Target, a thioredoxin family protein from Burkholderiaceae (possibly one domain of it): MRSNYLSATDETFEDIVLKSDVPVLLDFWAPWCSPCLALGRVLDVLLPDYEGKVVLVKVNSDQNPKLCEKHKVRGIPRLSLYRNGTEVELIEERTQGRLERFFDERFG

Starting binder, a nanobody (VHH) of 116 residues: QLQLVESGGGLVQAGGSMRLSCAASGTGTIGSMGWHRQAPGKQRELVAKIFDDLTYYDDSVKGRFTISRDNTKNTVYLQMNSLKVEDTAVYYCAARLKAEPGKKYWGQGTQVTVSS

The site is mostly helical. One stretch of the target supplies V42, D44, V45, L46, P48, D49 and Y50, and another supplies Q96, G97, E100, R101, D104 and F107. Loop residues R2, E51, K53 and G108 complete the surface.

All structures and effects on binding here come from computation, and none has been measured. Numbering is sequential along each chain, with no antibody scheme applied. Mutations always name binder positions, and each variant is built on, and compared with, the best design so far.

## Variant 1: S32H

Problem: Binder S32, in CDR1, forms a hydrogen bond with target D49. Predict the consequence of S32H for target engagement.

Solution: Probably much weaker engagement. The variant has no reliable pose, so its contacts are unknown. A histidine ring may be too bulky where a small hydroxyl meets the carboxylate.

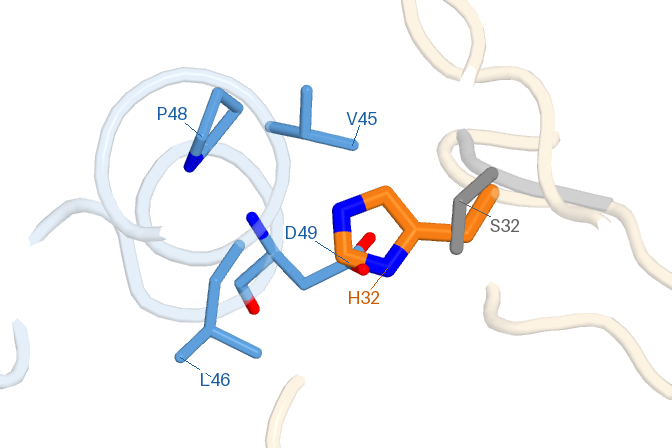
S32H overlaid on the earlier pose near target V45, L46, P48 and D49, with the old side chain gray, the new one orange and target residues blue. In every panel, a dashed line is a polar contact in that particular model; the text counts only contacts that most of the models share.

## Variant 2: G102R

Problem: Binder G102, in CDR3, makes a backbone-to-backbone hydrogen bond with target D49. In predicted binding, is G102R an improvement or a regression?

Solution: A large predicted regression, with no trustworthy placement of the binder. Glycine permits close approaches and unusual backbone angles, and this bond may need either.

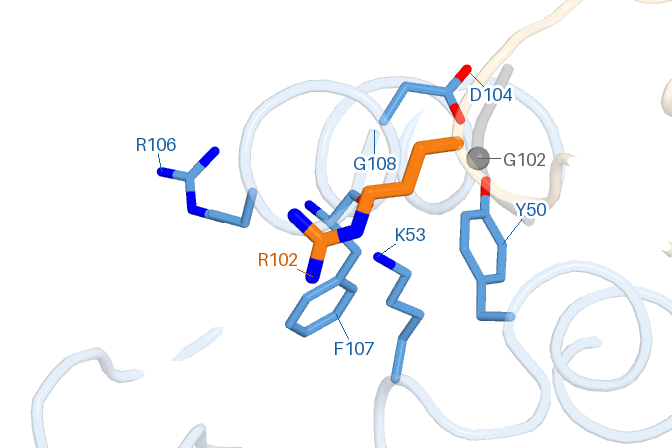
G102R overlaid on the earlier pose, with target Y50, K53, D104 and F107.

## Variant 3: T55V

Problem: Binder T55, in CDR2, only grazes target V45. Answer with up, down or flat: how does T55V affect predicted binding?

Solution: Flat in the prediction, so the starting design stays. The similarly shaped valine grazes the same residue, suggesting that the threonine hydroxyl adds little.

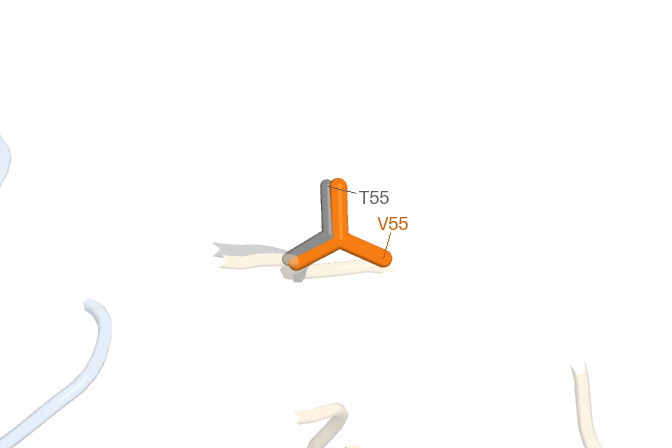
T55V, with no target residue near enough to be drawn.

## Variant 4: K104H

Problem: Binder K104, in CDR3, forms salt bridges with target E100 and D104. Would K104H likely compromise the binder's hold?

Solution: Yes, the hold is predicted to weaken. No dependable pose emerges, but histidine is shorter than lysine and mostly uncharged, so it probably serves the two carboxylates poorly.

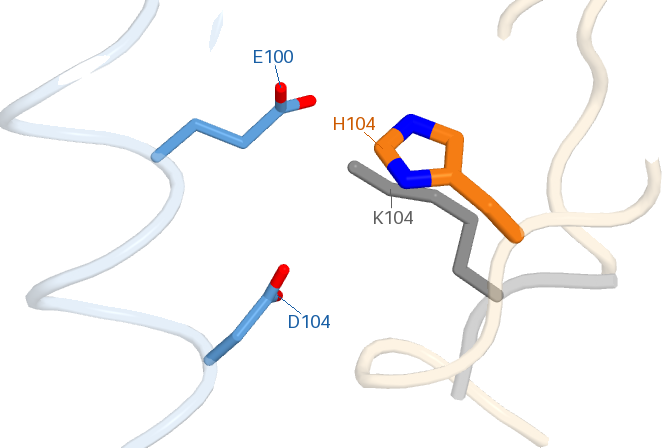
K104H beside target E100 and D104.

## Variant 5: G102Q

Problem: G102Q puts a neutral, polar side chain on the CDR3 glycine whose backbone bonds to target D49. Predict the consequence for engagement.

Solution: Probably far weaker engagement, and the pose is uncertain. Since glutamine is uncharged, positive charge alone is unlikely to explain the arginine result.

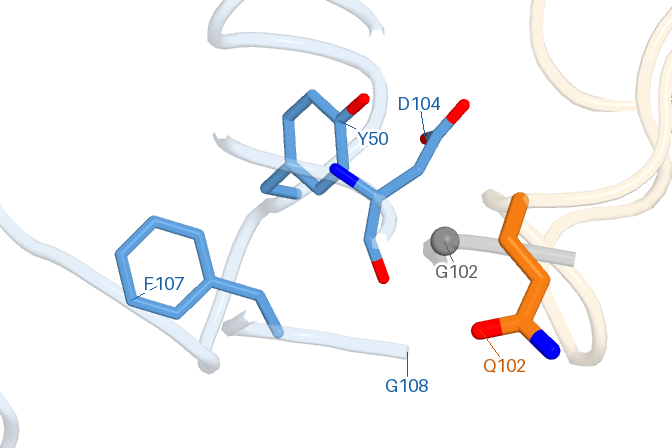
G102Q near target Y50, D104, F107 and G108.

## Variant 6: G102M

Problem: G102M adds a flexible, nonpolar side chain at the same backbone contact with target D49. Is an improvement or a regression expected?

Solution: A severe regression is expected, again without a reliable pose. Charged, polar and nonpolar replacements all fare badly, which points to a need for glycine's size or backbone freedom.

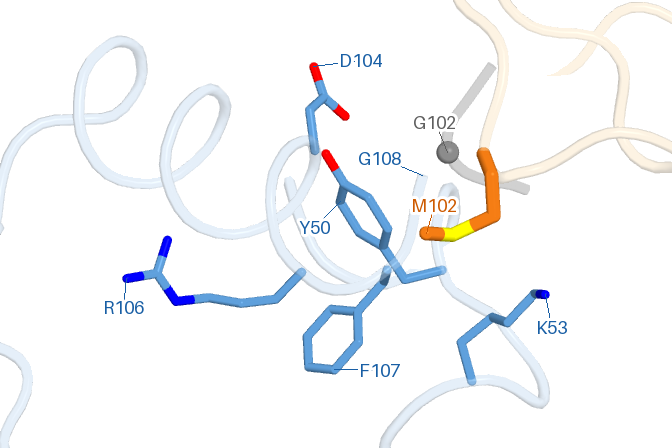
G102M overlaid on the earlier pose, with target Y50, K53, D104 and F107.

## Variant 7: F51Y

Problem: Binder F51, in CDR2, rests against target P48 and D49. Does F51Y send predicted binding up or down, or leave it flat?

Solution: Predicted binding goes up, and F51Y is carried forward. Tyrosine keeps both contacts, while binder D53 loses its salt bridge to target R2. A hydroxyl may suit these polar surroundings, but the contacts do not explain the gain.

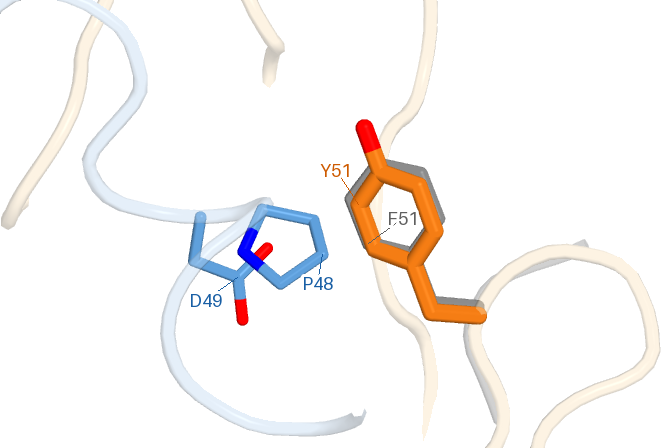
F51Y against target P48 and D49.

## Variant 8: L54N

Problem: In the best design so far, binder L54 of CDR2 lies against target D44. Would L54N likely loosen the hold?

Solution: Unlikely; the modelled hold stays about the same, and leucine is retained. Asparagine finds no lasting partner, and binder K49 loses its contact with target V45. The leucine's packing therefore seems to contribute little.

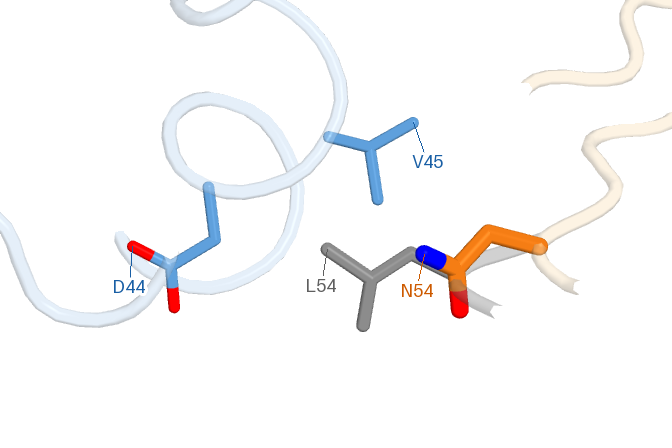
L54N near target D44 and V45.

## Variant 9: S32R

Problem: S32R replaces the CDR1 serine that hydrogen bonds to target D49 with a positively charged residue. Predict the effect on engagement.

Solution: Engagement is predicted to fall sharply, and the binder cannot be placed with confidence. Arginine could pair with aspartate in principle, but probably lacks the room here.

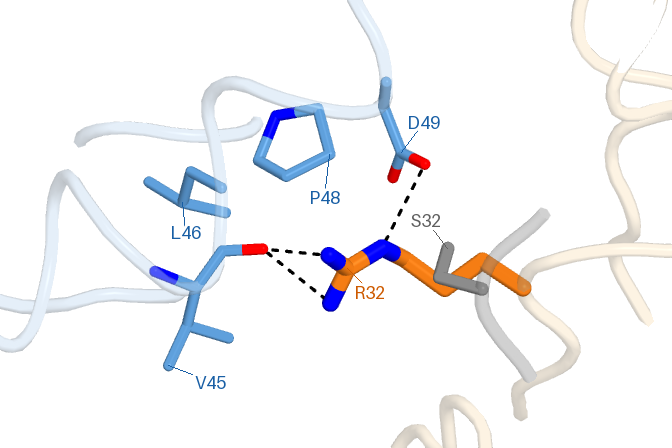
S32R with target V45, L46, P48 and D49.

## Variant 10: S32Y

Problem: S32Y exchanges that serine, the partner of target D49, for another hydroxyl-bearing residue. Is this a predicted improvement or a regression?

Solution: A large predicted regression, with no convincing pose. Histidine, arginine and tyrosine differ in chemistry but are all much bigger than serine, so crowding is the likeliest shared cause.

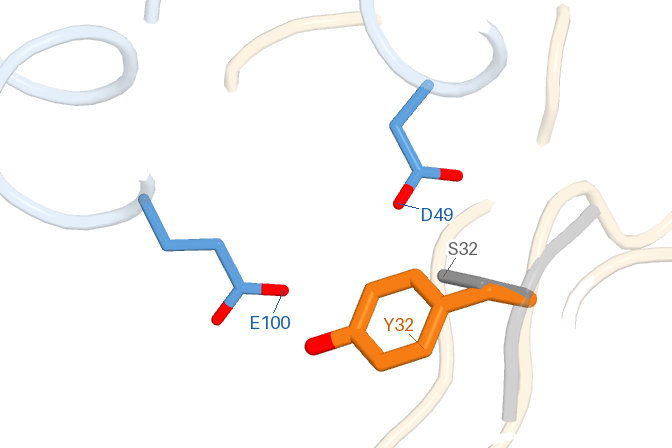
S32Y overlaid on the earlier pose beside target D49 and E100.

## Variant 11: D52E

Problem: Binder D52, in CDR2, has no consistent contact with the target. Up, down or flat: how does D52E affect predicted binding?

Solution: Up, by a wide predicted margin, and D52E joins F51Y in the best design so far. Glutamate just brushes target R2. Its extra methylene may bring the negative charge nearer that arginine, though so slight a contact does not fully explain the gain.

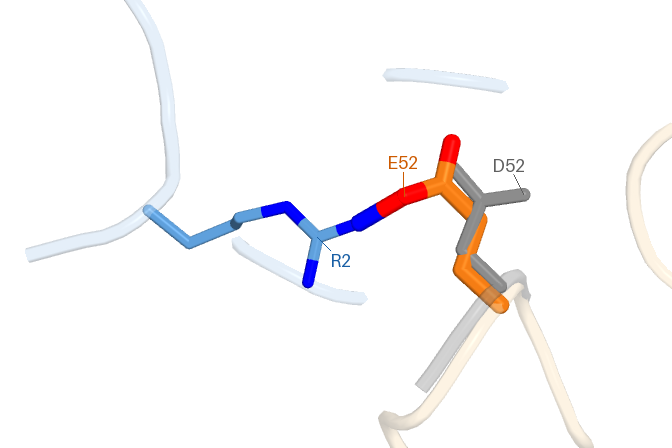
D52E near target R2.

## Variant 12: R96G

Problem: Binder R96, in CDR3, presses against target D49 and forms salt bridges with target D49, E100 and D104. Would R96G likely compromise the hold?

Solution: Yes, the computed hold is far weaker. Glycine keeps no stable contact, and binder P101 loses its packing with target K53. Binder H36 gains a hydrogen bond to target E100, which apparently cannot replace a positive charge amid the acidic cluster.

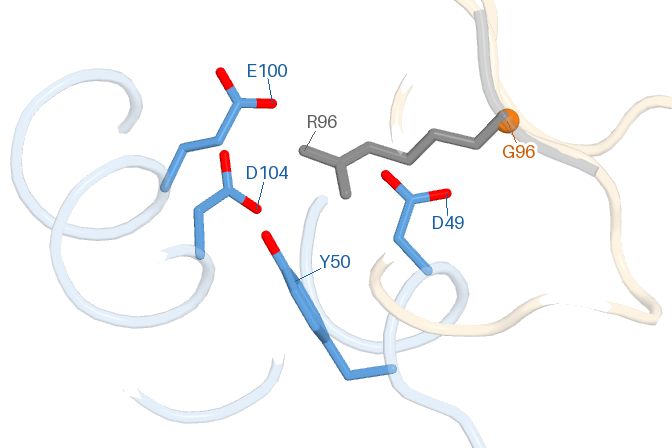
R96G with target D49, Y50, E100 and D104.

## Variant 13: E52S

Problem: Binder E52, in CDR2, makes only glancing contact with target R2. Predict what E52S does to engagement.

Solution: Much weaker engagement is expected, so glutamate stays. Serine instead skims target M1. With aspartate also faring worse than glutamate, this position seems to need both reach and negative charge.

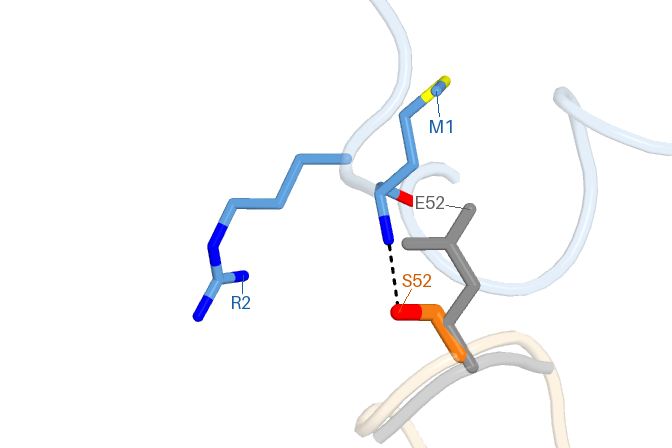
E52S near target M1 and R2.

## Variant 14: K104R

Problem: Binder K104 pairs with target E100 and D104. In modelled binding, is K104R an improvement or a regression over the best design so far?

Solution: A large modelled regression. Arginine keeps both salt bridges, and binder S32 gains a backbone hydrogen bond to target D49. However, binder G102 loses its backbone bond to that aspartate, and binder L46 and P101 lose contact with target G97 and E51, respectively. The larger charged group may shift the binder out of register.

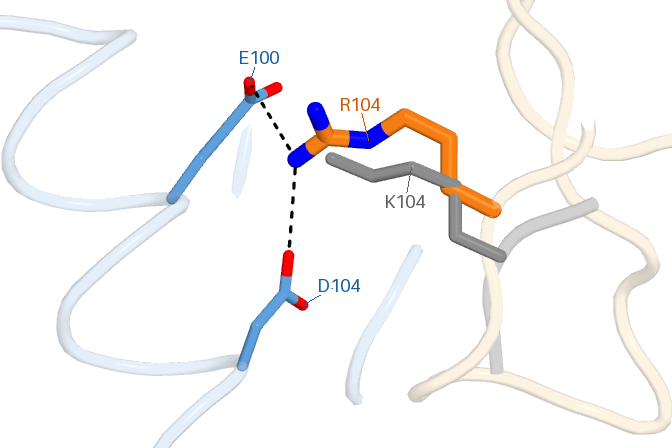
K104R beside target E100 and D104.

## Variant 15: Y51W

Problem: Binder Y51, in CDR2, now sits against target P48. Is predicted binding up, down or flat with Y51W?

Solution: Down in the prediction. Tryptophan keeps the proline contact, and binder R96 gains a hydrogen bond to target Y50, so the contacts do not account for the loss. The larger ring may fit less well, or the hydroxyl may be missed.

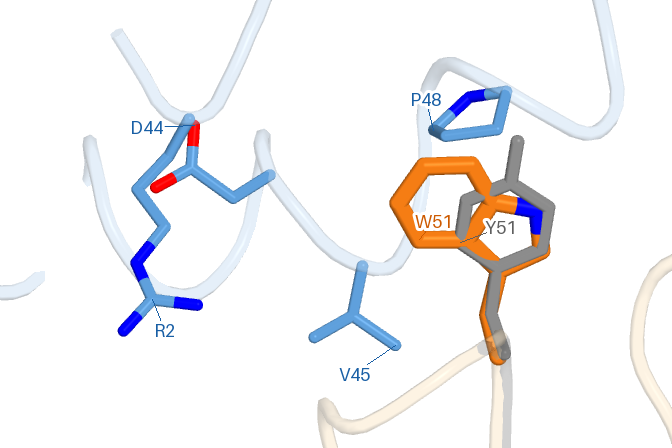
Y51W with target R2, D44, V45 and P48.

## Variant 16: P101V

Problem: Binder P101, in CDR3, nestles against target Y50, E51 and K53. Would P101V likely compromise the hold?

Solution: Yes, a weaker hold is predicted. Valine meets target Y50, K53, F107 and G108. Binder K49 trades packing against target V45 for a hydrogen bond to its backbone, and binder Y51 bonds to target E51. But binder L46 leaves target Q96 and G97, and binder E52 nears the like-charged target E51. Proline's rigidity may keep the wider interface aligned.

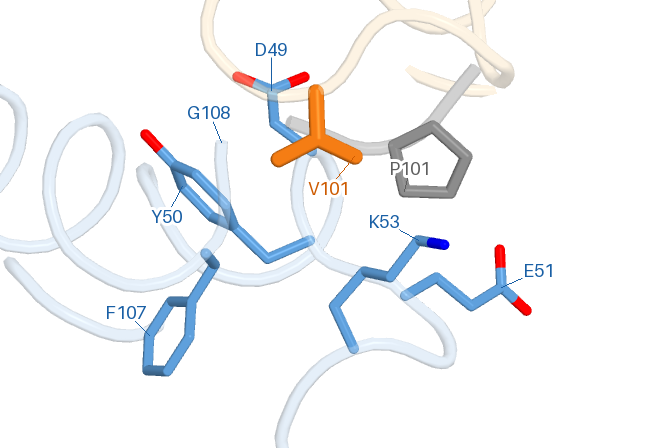
P101V among target Y50, E51, K53, F107 and G108.

## Variant 17: Y56T

Problem: Binder Y56, in CDR2, leans on target Q96. Predict the consequence of Y56T for engagement.

Solution: Stronger engagement is predicted, and Y56T is kept. Threonine touches target V45 as well as Q96. Binder framework residues L46 and V47 gain backbone hydrogen bonds to target Q96, and binder L46 also reaches target E100, while binder L54 loses contact with target V45. The smaller side chain probably lets the framework settle closer.

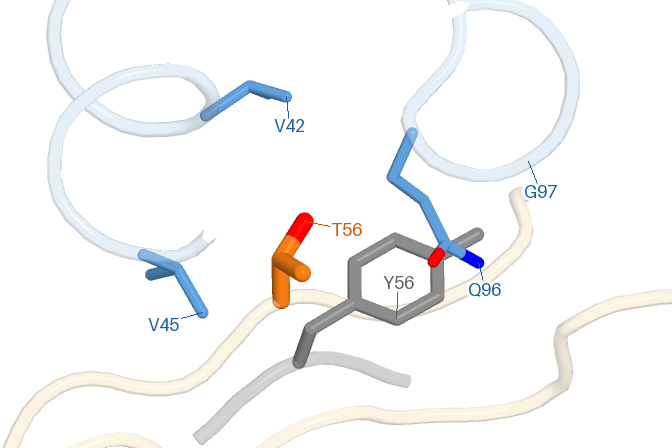
Y56T with target V42, V45, Q96 and G97.

## What this target wants

The best design overall carries F51Y+D52E+Y56T and is predicted to bind far better than the start, with a confidently modelled interface.

Its sequence: QLQLVESGGGLVQAGGSMRLSCAASGTGTIGSMGWHRQAPGKQRELVAKIYEDLTTYDDSVKGRFTISRDNTKNTVYLQMNSLKVEDTAVYYCAARLKAEPGKKYWGQGTQVTVSS

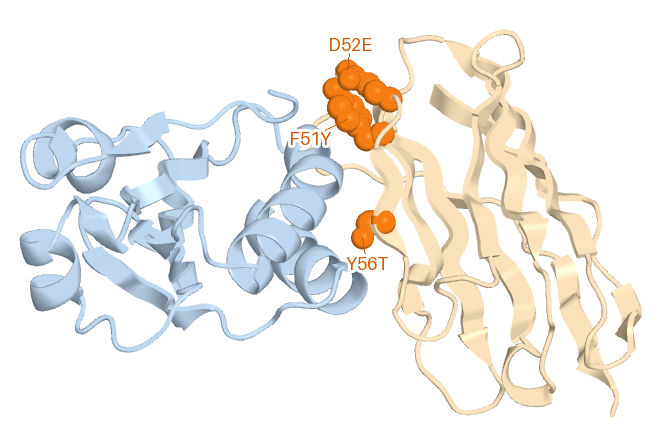
The final complex, with the target pale blue, the binder pale orange and the side chains of F51Y+D52E+Y56T as orange spheres.

The predictions favor positive charge facing the target's acidic cluster. Binder K49 bridges to target D49 and E100, binder K104 to target E100 and D104, and binder R96 to all three. Shape appears to matter alongside charge, since lysine outperforms both histidine and arginine at binder position 104.

Beside target D49, they favor small binder residues: S32 for its hydrogen bond and G102 for its backbone pairing. Next to that glycine, proline is preferred over valine at binder position 101, against target Y50, E51 and K53.

In the binder's CDR2, they favor tyrosine at 51 against target V45 and P48, and glutamate at 52, which in the final model joins binder D53 in salt bridges to target R2. A compact threonine at binder position 56 accompanies framework hydrogen bonds to target Q96. Binder positions 54 and 55 tolerate the one replacement tried at each.

The predictions argue against bulk at binder positions 32 and 102, removing the arginine at 96, replacing P101 or K104, enlarging the ring at 51, and shortening the glutamate at 52.